Researcher: The target is a bacterial DUF1273 domain-containing protein: MNIFSVSFFGHRQIDNPLHIESQLEEIISSLLKREEYIEFLVGRDGEFDQLVSSTIRRCKRRIRDDNSALIWVMPYPTAEFRDNEDSFRDYYDEIEICEQAATTHYKSAFQIRNRVMVDRSDLVILYVEHPSGGAYQTFGYVQKSGKKFINLAAEE

The starting design is an 84-residue minibinder: MEFWEAYDRKRGGDPAARELGKAMMKVYRRLLRAGETAKAERLLERYAALVASPDFDFDPDDPEAFARRIWRLFGEILDEVLGQ

How does it sit?

Modeller: All structures and binding outcomes here come from computation rather than measurement. On binder helix 1, Trp4 lies against target Arg64, Asp66 and Asn67 and hydrogen-bonds to the target's Glu36 backbone. On helix 2, Arg18 and Lys22 pair with acidic target loop residues, Met25 and Tyr28 cover a hydrophobic patch, and Arg29 and Arg33 reach glutamates on the target's strands.

Researcher: What does p.Trp4Arg + p.Met25Gln do to the binder?

Modeller: It is predicted to bind far worse, with no reliable placement on the target. Trp4 loses its ring, and Met25, which rests on target Met1 and Tyr37, turns polar. Lost hydrophobic packing is a plausible cause, but neither change can be singled out.

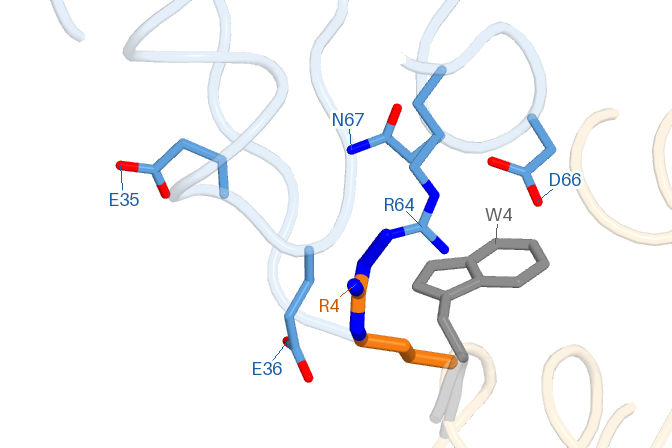
Binder p.Trp4Arg, old side chain gray and new orange, with target Glu35, Glu36, Arg64, Asp66 and Asn67 in blue. Here and below, any dashes link polar atoms that lie close in one sampled model; the description keeps to bonds found in a majority of the models.

Researcher: And p.Tyr28Met, on helix 2?

Modeller: That is a poorer predicted binder than the start. Tyrosine spans target Met1 and Ile3, whereas methionine reaches only Met1. Other contacts shift, and new salt bridges appear, but they seem not to compensate for the ring's broader coverage.

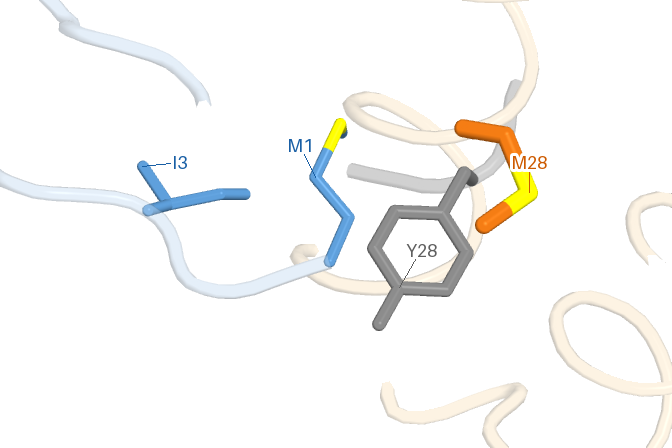
Binder p.Tyr28Met beside target Met1 and Ile3.

Researcher: What about p.Arg29Lys, next door?

Modeller: Predicted binding is about the same, so arginine stays. Lysine preserves the packing against target Ile3, Tyr37 and Glu39 and the salt bridges to Glu39 and Glu94, adding a hydrogen bond to Tyr37. Either long, positively charged side chain appears to serve.

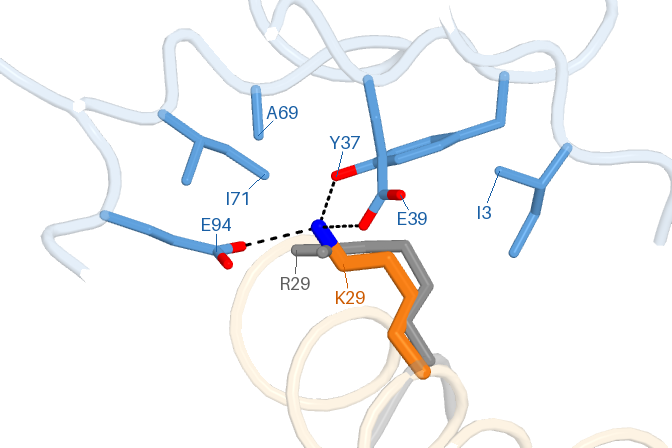
Binder p.Arg29Lys among target Ile3, Tyr37, Glu39 and Glu94.

Researcher: And p.Arg33Gly, a turn further along?

Modeller: The prediction hardly moves. Glycine gives up salt bridges to target Glu39 and Glu96, but also removes a positive charge near target Arg120. The loss and the relief may cancel.

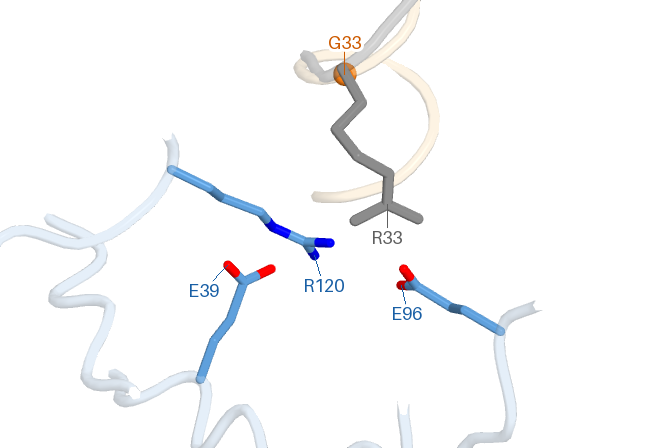
Binder p.Arg33Gly with target Glu39, Glu96 and Arg120.

Researcher: How does p.Lys22Glu, on the same helix, fare?

Modeller: It is predicted to destabilize the complex greatly. Lysine lies against target Asp65 and Asp66, forming a salt bridge with Asp65. With glutamate, no dependable binding arrangement emerges, probably because an acid now faces two acids.

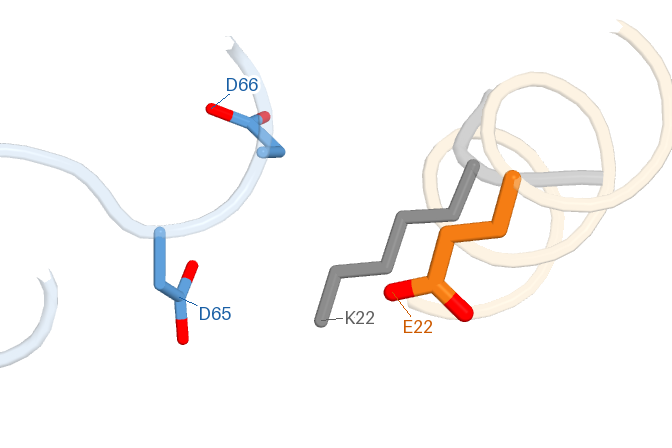
Binder p.Lys22Glu with target Asp65 and Asp66.

Researcher: What happens with p.Met25Lys?

Modeller: The design is predicted to bind worse. Lysine still touches target Met1 and Tyr37 and adds a hydrogen bond to the Asp66 backbone, but brings its charge near target Arg64. That repulsion, or the cost of charge in a hydrophobic patch, may outweigh the new bond.

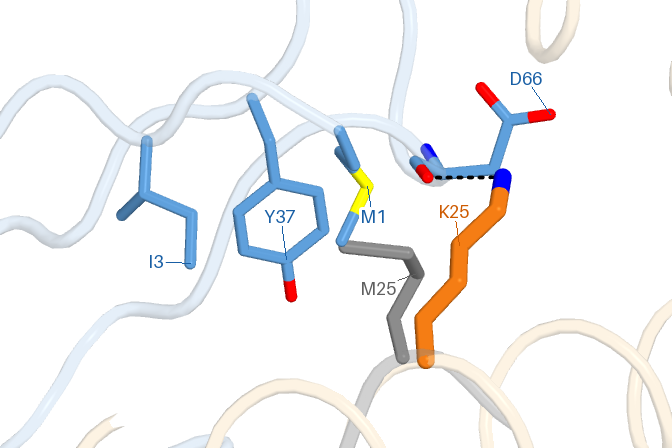
Binder p.Met25Lys with target Met1, Ile3, Tyr37 and Asp66.

Researcher: And p.Glu64Ala, on binder helix 4?

Modeller: It is predicted to bind about as well. Neither side chain has a lasting target contact. Binder Trp4 loses its hydrogen bond to target Glu36 and its contact with Asn67, suggesting those interactions are dispensable.

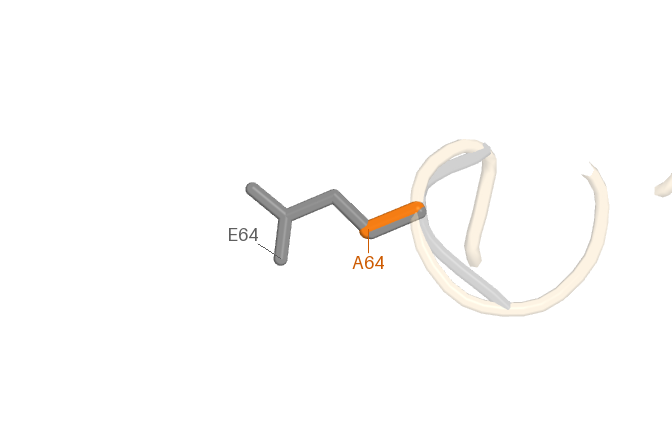
Binder p.Glu64Ala, with the old binder laid onto the new pose and no target residue close enough to draw.

Researcher: What about p.Tyr28Ile + p.Arg29Phe?

Modeller: The pair makes a poorer predicted binder. Isoleucine loses the tyrosine's hold on target Met1 and Ile3. Phenylalanine lies against target Ile3, Tyr37, Glu39 and Ala69, but cannot form arginine's salt bridges. Either loss could contribute.

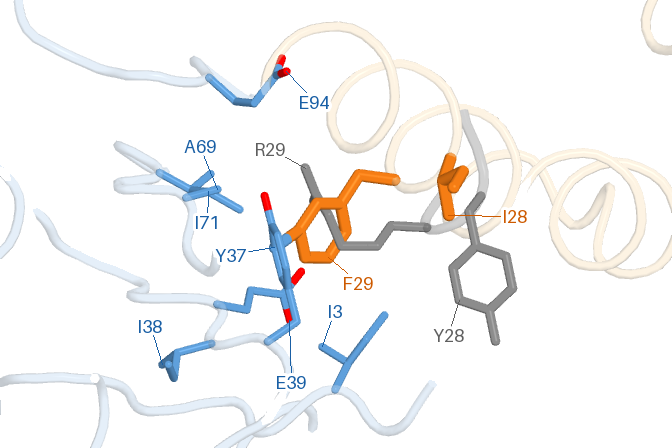
Binder p.Tyr28Ile + p.Arg29Phe near target Ile3, Tyr37, Glu39, Ala69 and Glu94.

Researcher: And p.Asp8Asn + p.Met25Ala, on helices 1 and 2?

Modeller: This step is predicted to bind far worse, and the binder's position becomes uncertain. It removes the charge that pairs Asp8 with target Arg64 and trims the side chain covering target Met1 and Tyr37. Their separate costs are unknown.

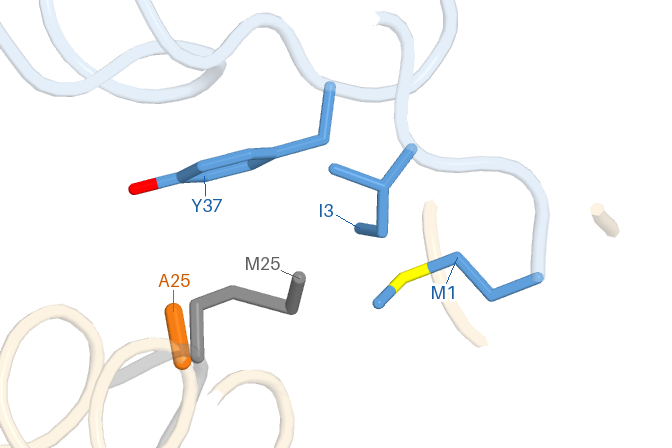
Binder p.Met25Ala with target Met1, Ile3 and Tyr37.

Researcher: What does p.Arg29Asp do?

Modeller: It gives a far poorer predicted binder, with no convincing docked structure. Aspartate is probably too short to reproduce arginine's packing, and its charge would repel target Glu39 and Glu94. Since lysine is tolerated, length and positive charge both plausibly matter. The start remains the best design so far.

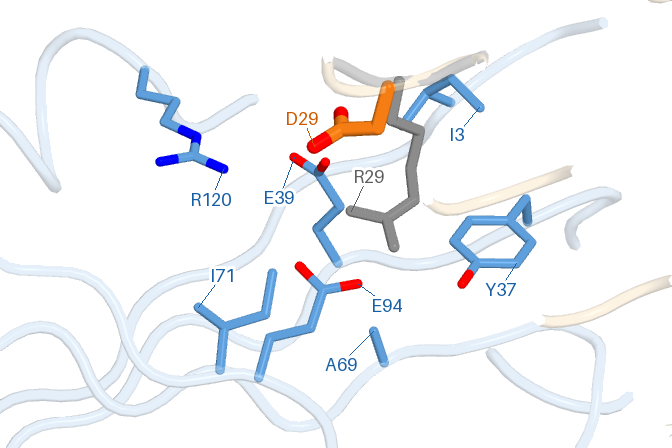
Binder p.Arg29Asp laid onto the earlier design's pose, near target Ile3, Tyr37, Glu39 and Glu94.

Researcher: And p.Arg18Gln, early in helix 2?

Modeller: It is predicted to bind better and becomes the best design so far. Arginine's salt bridges to target Asp65 and Asp66 disappear, and glutamine makes no persistent contact. Instead, binder Tyr7 packs against target Asp66 and hydrogen-bonds to its backbone, while binder Lys10 pairs with its charge. Removing arginine may let helix 1 engage this loop more favorably.

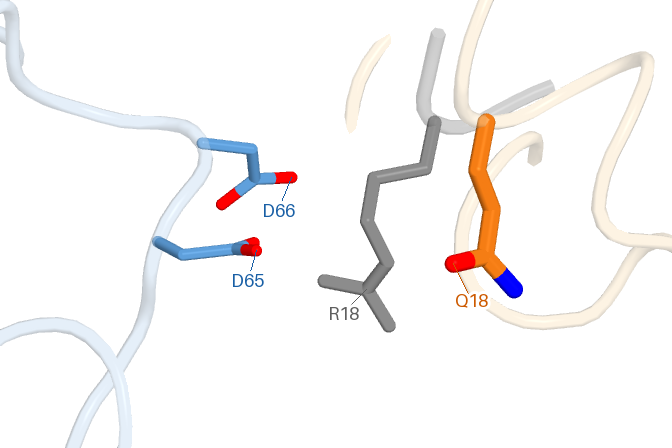
Binder p.Arg18Gln with target Asp65 and Asp66.

Researcher: With Gln18 in place, what about p.Trp4Leu + p.Gly21Phe?

Modeller: Together they are predicted to stabilize the complex, and both carry forward. Leucine keeps the contacts with target Met1 and Glu36 that Trp4 has by this stage. On helix 2, Phe21 reaches target Asp66, where glycine offered no contact. Binder Tyr7 now hydrogen-bonds to that aspartate's side chain, and the Lys10 bridge goes. The new ring may fill a gap, though the gain belongs to the pair.

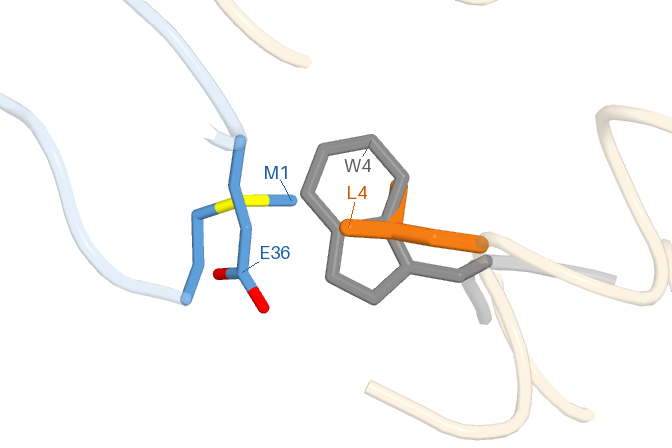
Binder p.Trp4Leu with target Met1 and Glu36.

Researcher: What does p.Met25Ala do alone on that design?

Modeller: It yields a better predicted binder and is kept. Methionine touches target Met1, Ile3 and Tyr37, and alanine only Tyr37. However, binder Phe21 now reaches target Met1 and binder Tyr28 hydrogen-bonds to its backbone, while binder Phe3 loses contact with it. A small residue may let the neighboring rings settle. The earlier step with this alanine also changed Asp8 and lacked Phe21, so context seems to matter.

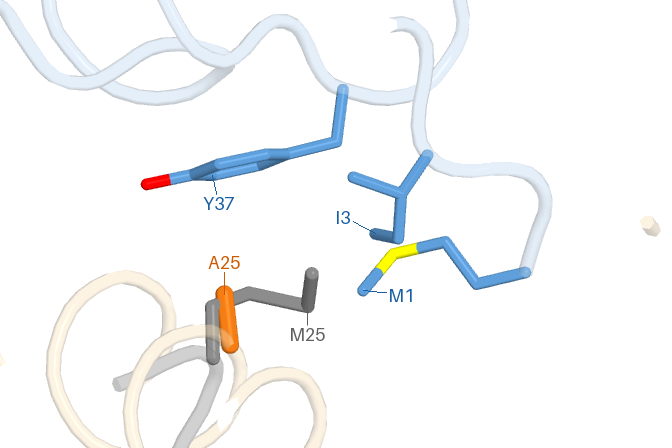
Binder p.Met25Ala beside target Met1, Ile3 and Tyr37.

Researcher: And p.Ala65Gly, on binder helix 4?

Modeller: Predicted binding is level with the best design so far, and alanine stays. Neither residue engages the target consistently, so there is little at the interface to lose.

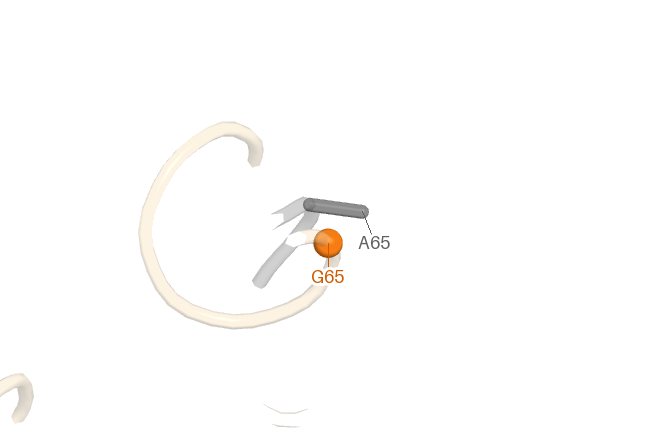
Binder p.Ala65Gly, with no target residue near enough to show.

Researcher: How about p.Arg11Asp, on helix 1?

Modeller: That is predicted to bind far worse. In the best design so far, Arg11 forms a salt bridge with target Asp66, despite lying near target Arg64. Aspartate holds on to neither. The long reach and positive charge seem to be worth more than relief from the nearby like charge.

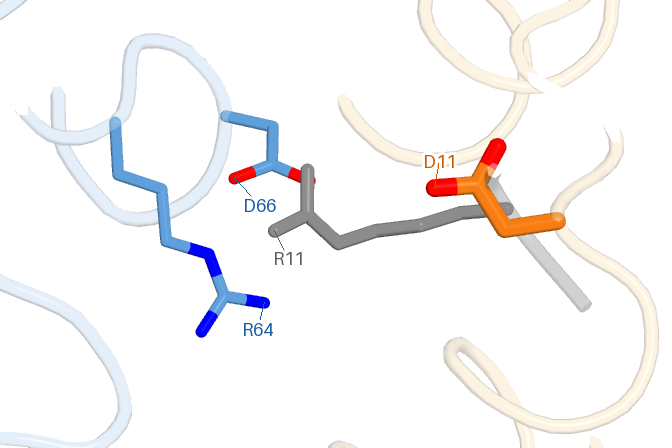
Binder p.Arg11Asp with target Arg64 and Asp66.

Researcher: And p.Glu2Asp, at the start of that helix?

Modeller: Predicted binding is essentially unchanged. Neither acid makes a sustained target contact. The backbone of binder Met1 loses a hydrogen bond to target Glu36, apparently at little cost.

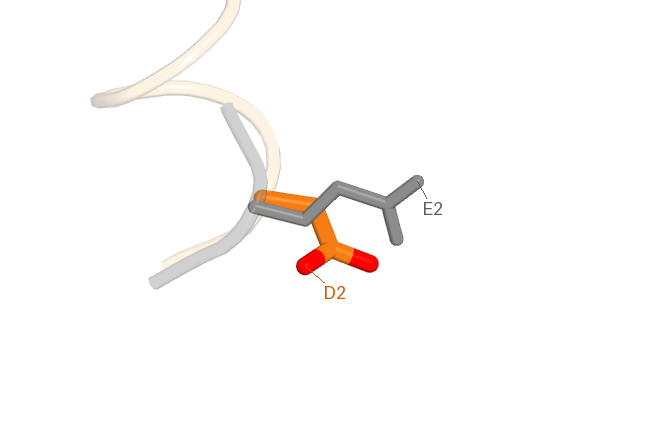
Binder p.Glu2Asp, with no target residue within drawing range.

Researcher: What about p.Phe74Tyr, on helix 4?

Modeller: It is neither a better nor a poorer predicted binder. The added hydroxyl finds no regular partner on the target, and the original ring has none either.

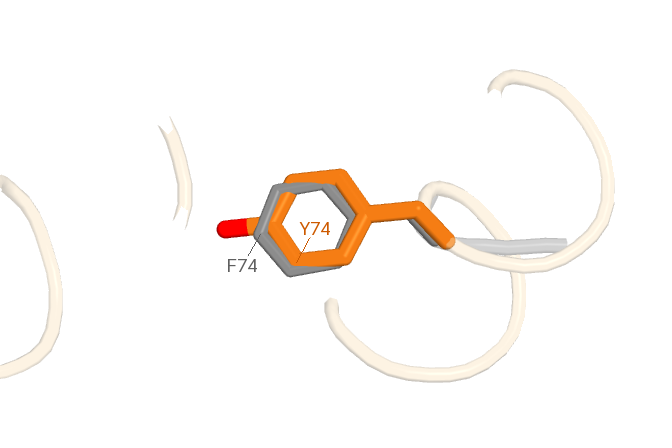
Binder p.Phe74Tyr, with no target residue close enough to appear.

Researcher: And p.Met24Phe, on helix 2?

Modeller: The complex is predicted to be about as stable. Methionine only grazes target Met1, while phenylalanine rests against it. The contacts do not explain why the extra packing brings no gain.

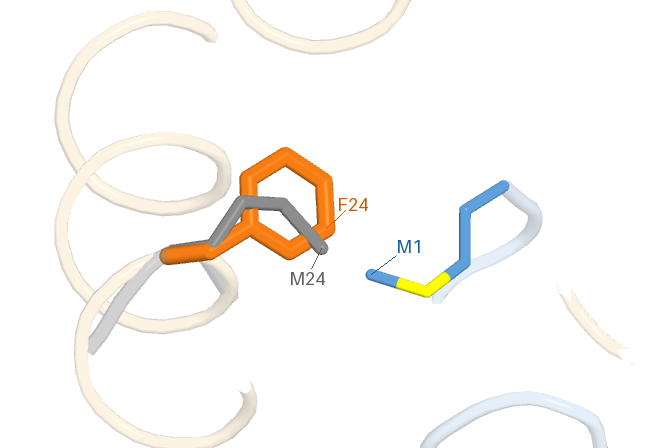
Binder p.Met24Phe beside target Met1.

Researcher: What does p.Phe58Asn, in a binder loop, do?

Modeller: It leaves predicted binding much as it was. Swapping a ring for a small amide is chemically substantial, but neither maintains contact with the target.

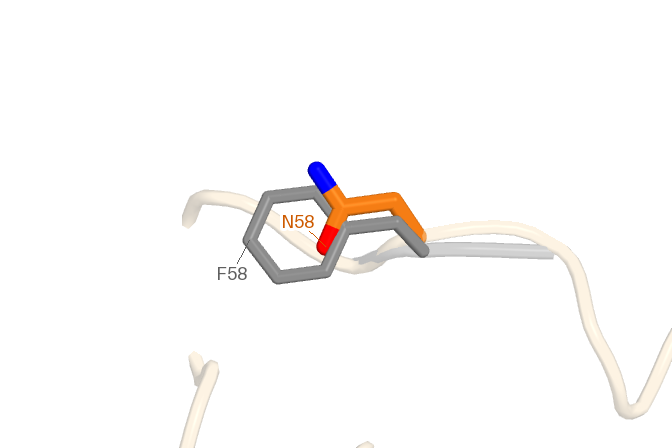
Binder p.Phe58Asn, with no target residue near enough to draw.

Researcher: Which design is best overall?

Modeller: The one carrying p.Trp4Leu + p.Arg18Gln + p.Gly21Phe + p.Met25Ala. It is predicted to bind far better than the start, with a confidently modelled interface. Its sequence is: MEFLEAYDRKRGGDPAAQELFKAMAKVYRRLLRAGETAKAERLLERYAALVASPDFDFDPDDPEAFARRIWRLFGEILDEVLGQ

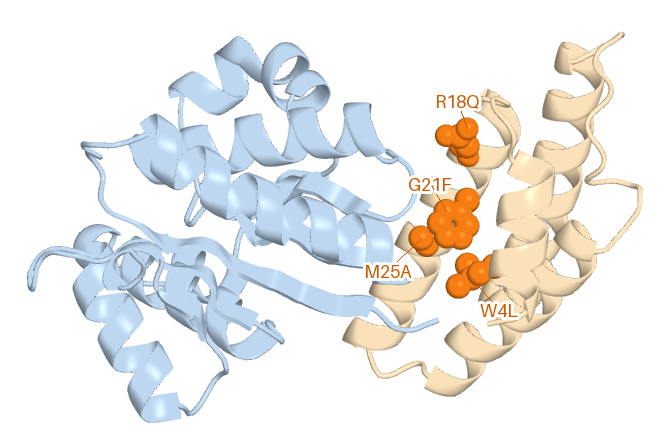
The final complex, target pale blue and binder pale orange, with side chains that differ from the start as orange spheres.

Researcher: What does this target want from a binder?

Modeller: The predictions favor a hydrophobic center flanked by matching charges. Binder Phe21 and Tyr28 supply rings over the patch formed by target Met1, Ile3 and Tyr37, with a small Ala25 between them. Binder Met1, Leu4 and Leu44 help surround target Met1.

On one flank, binder Arg11 and Lys22 supply positive charges for target Asp66 and Asp65, supported by binder Tyr7 bonding to Asp66 and binder Asp8 pairing with target Arg64. On the other, binder position 29 suits arginine or lysine, facing target Glu39 and Glu94.

The predictions disfavor acids at binder positions 11, 22 and 29, lysine at 25, and losing the ring at 28. They do not reward every salt bridge: those of binder Arg33 are dispensable in the starting design, and glutamine is favored over arginine at binder position 18.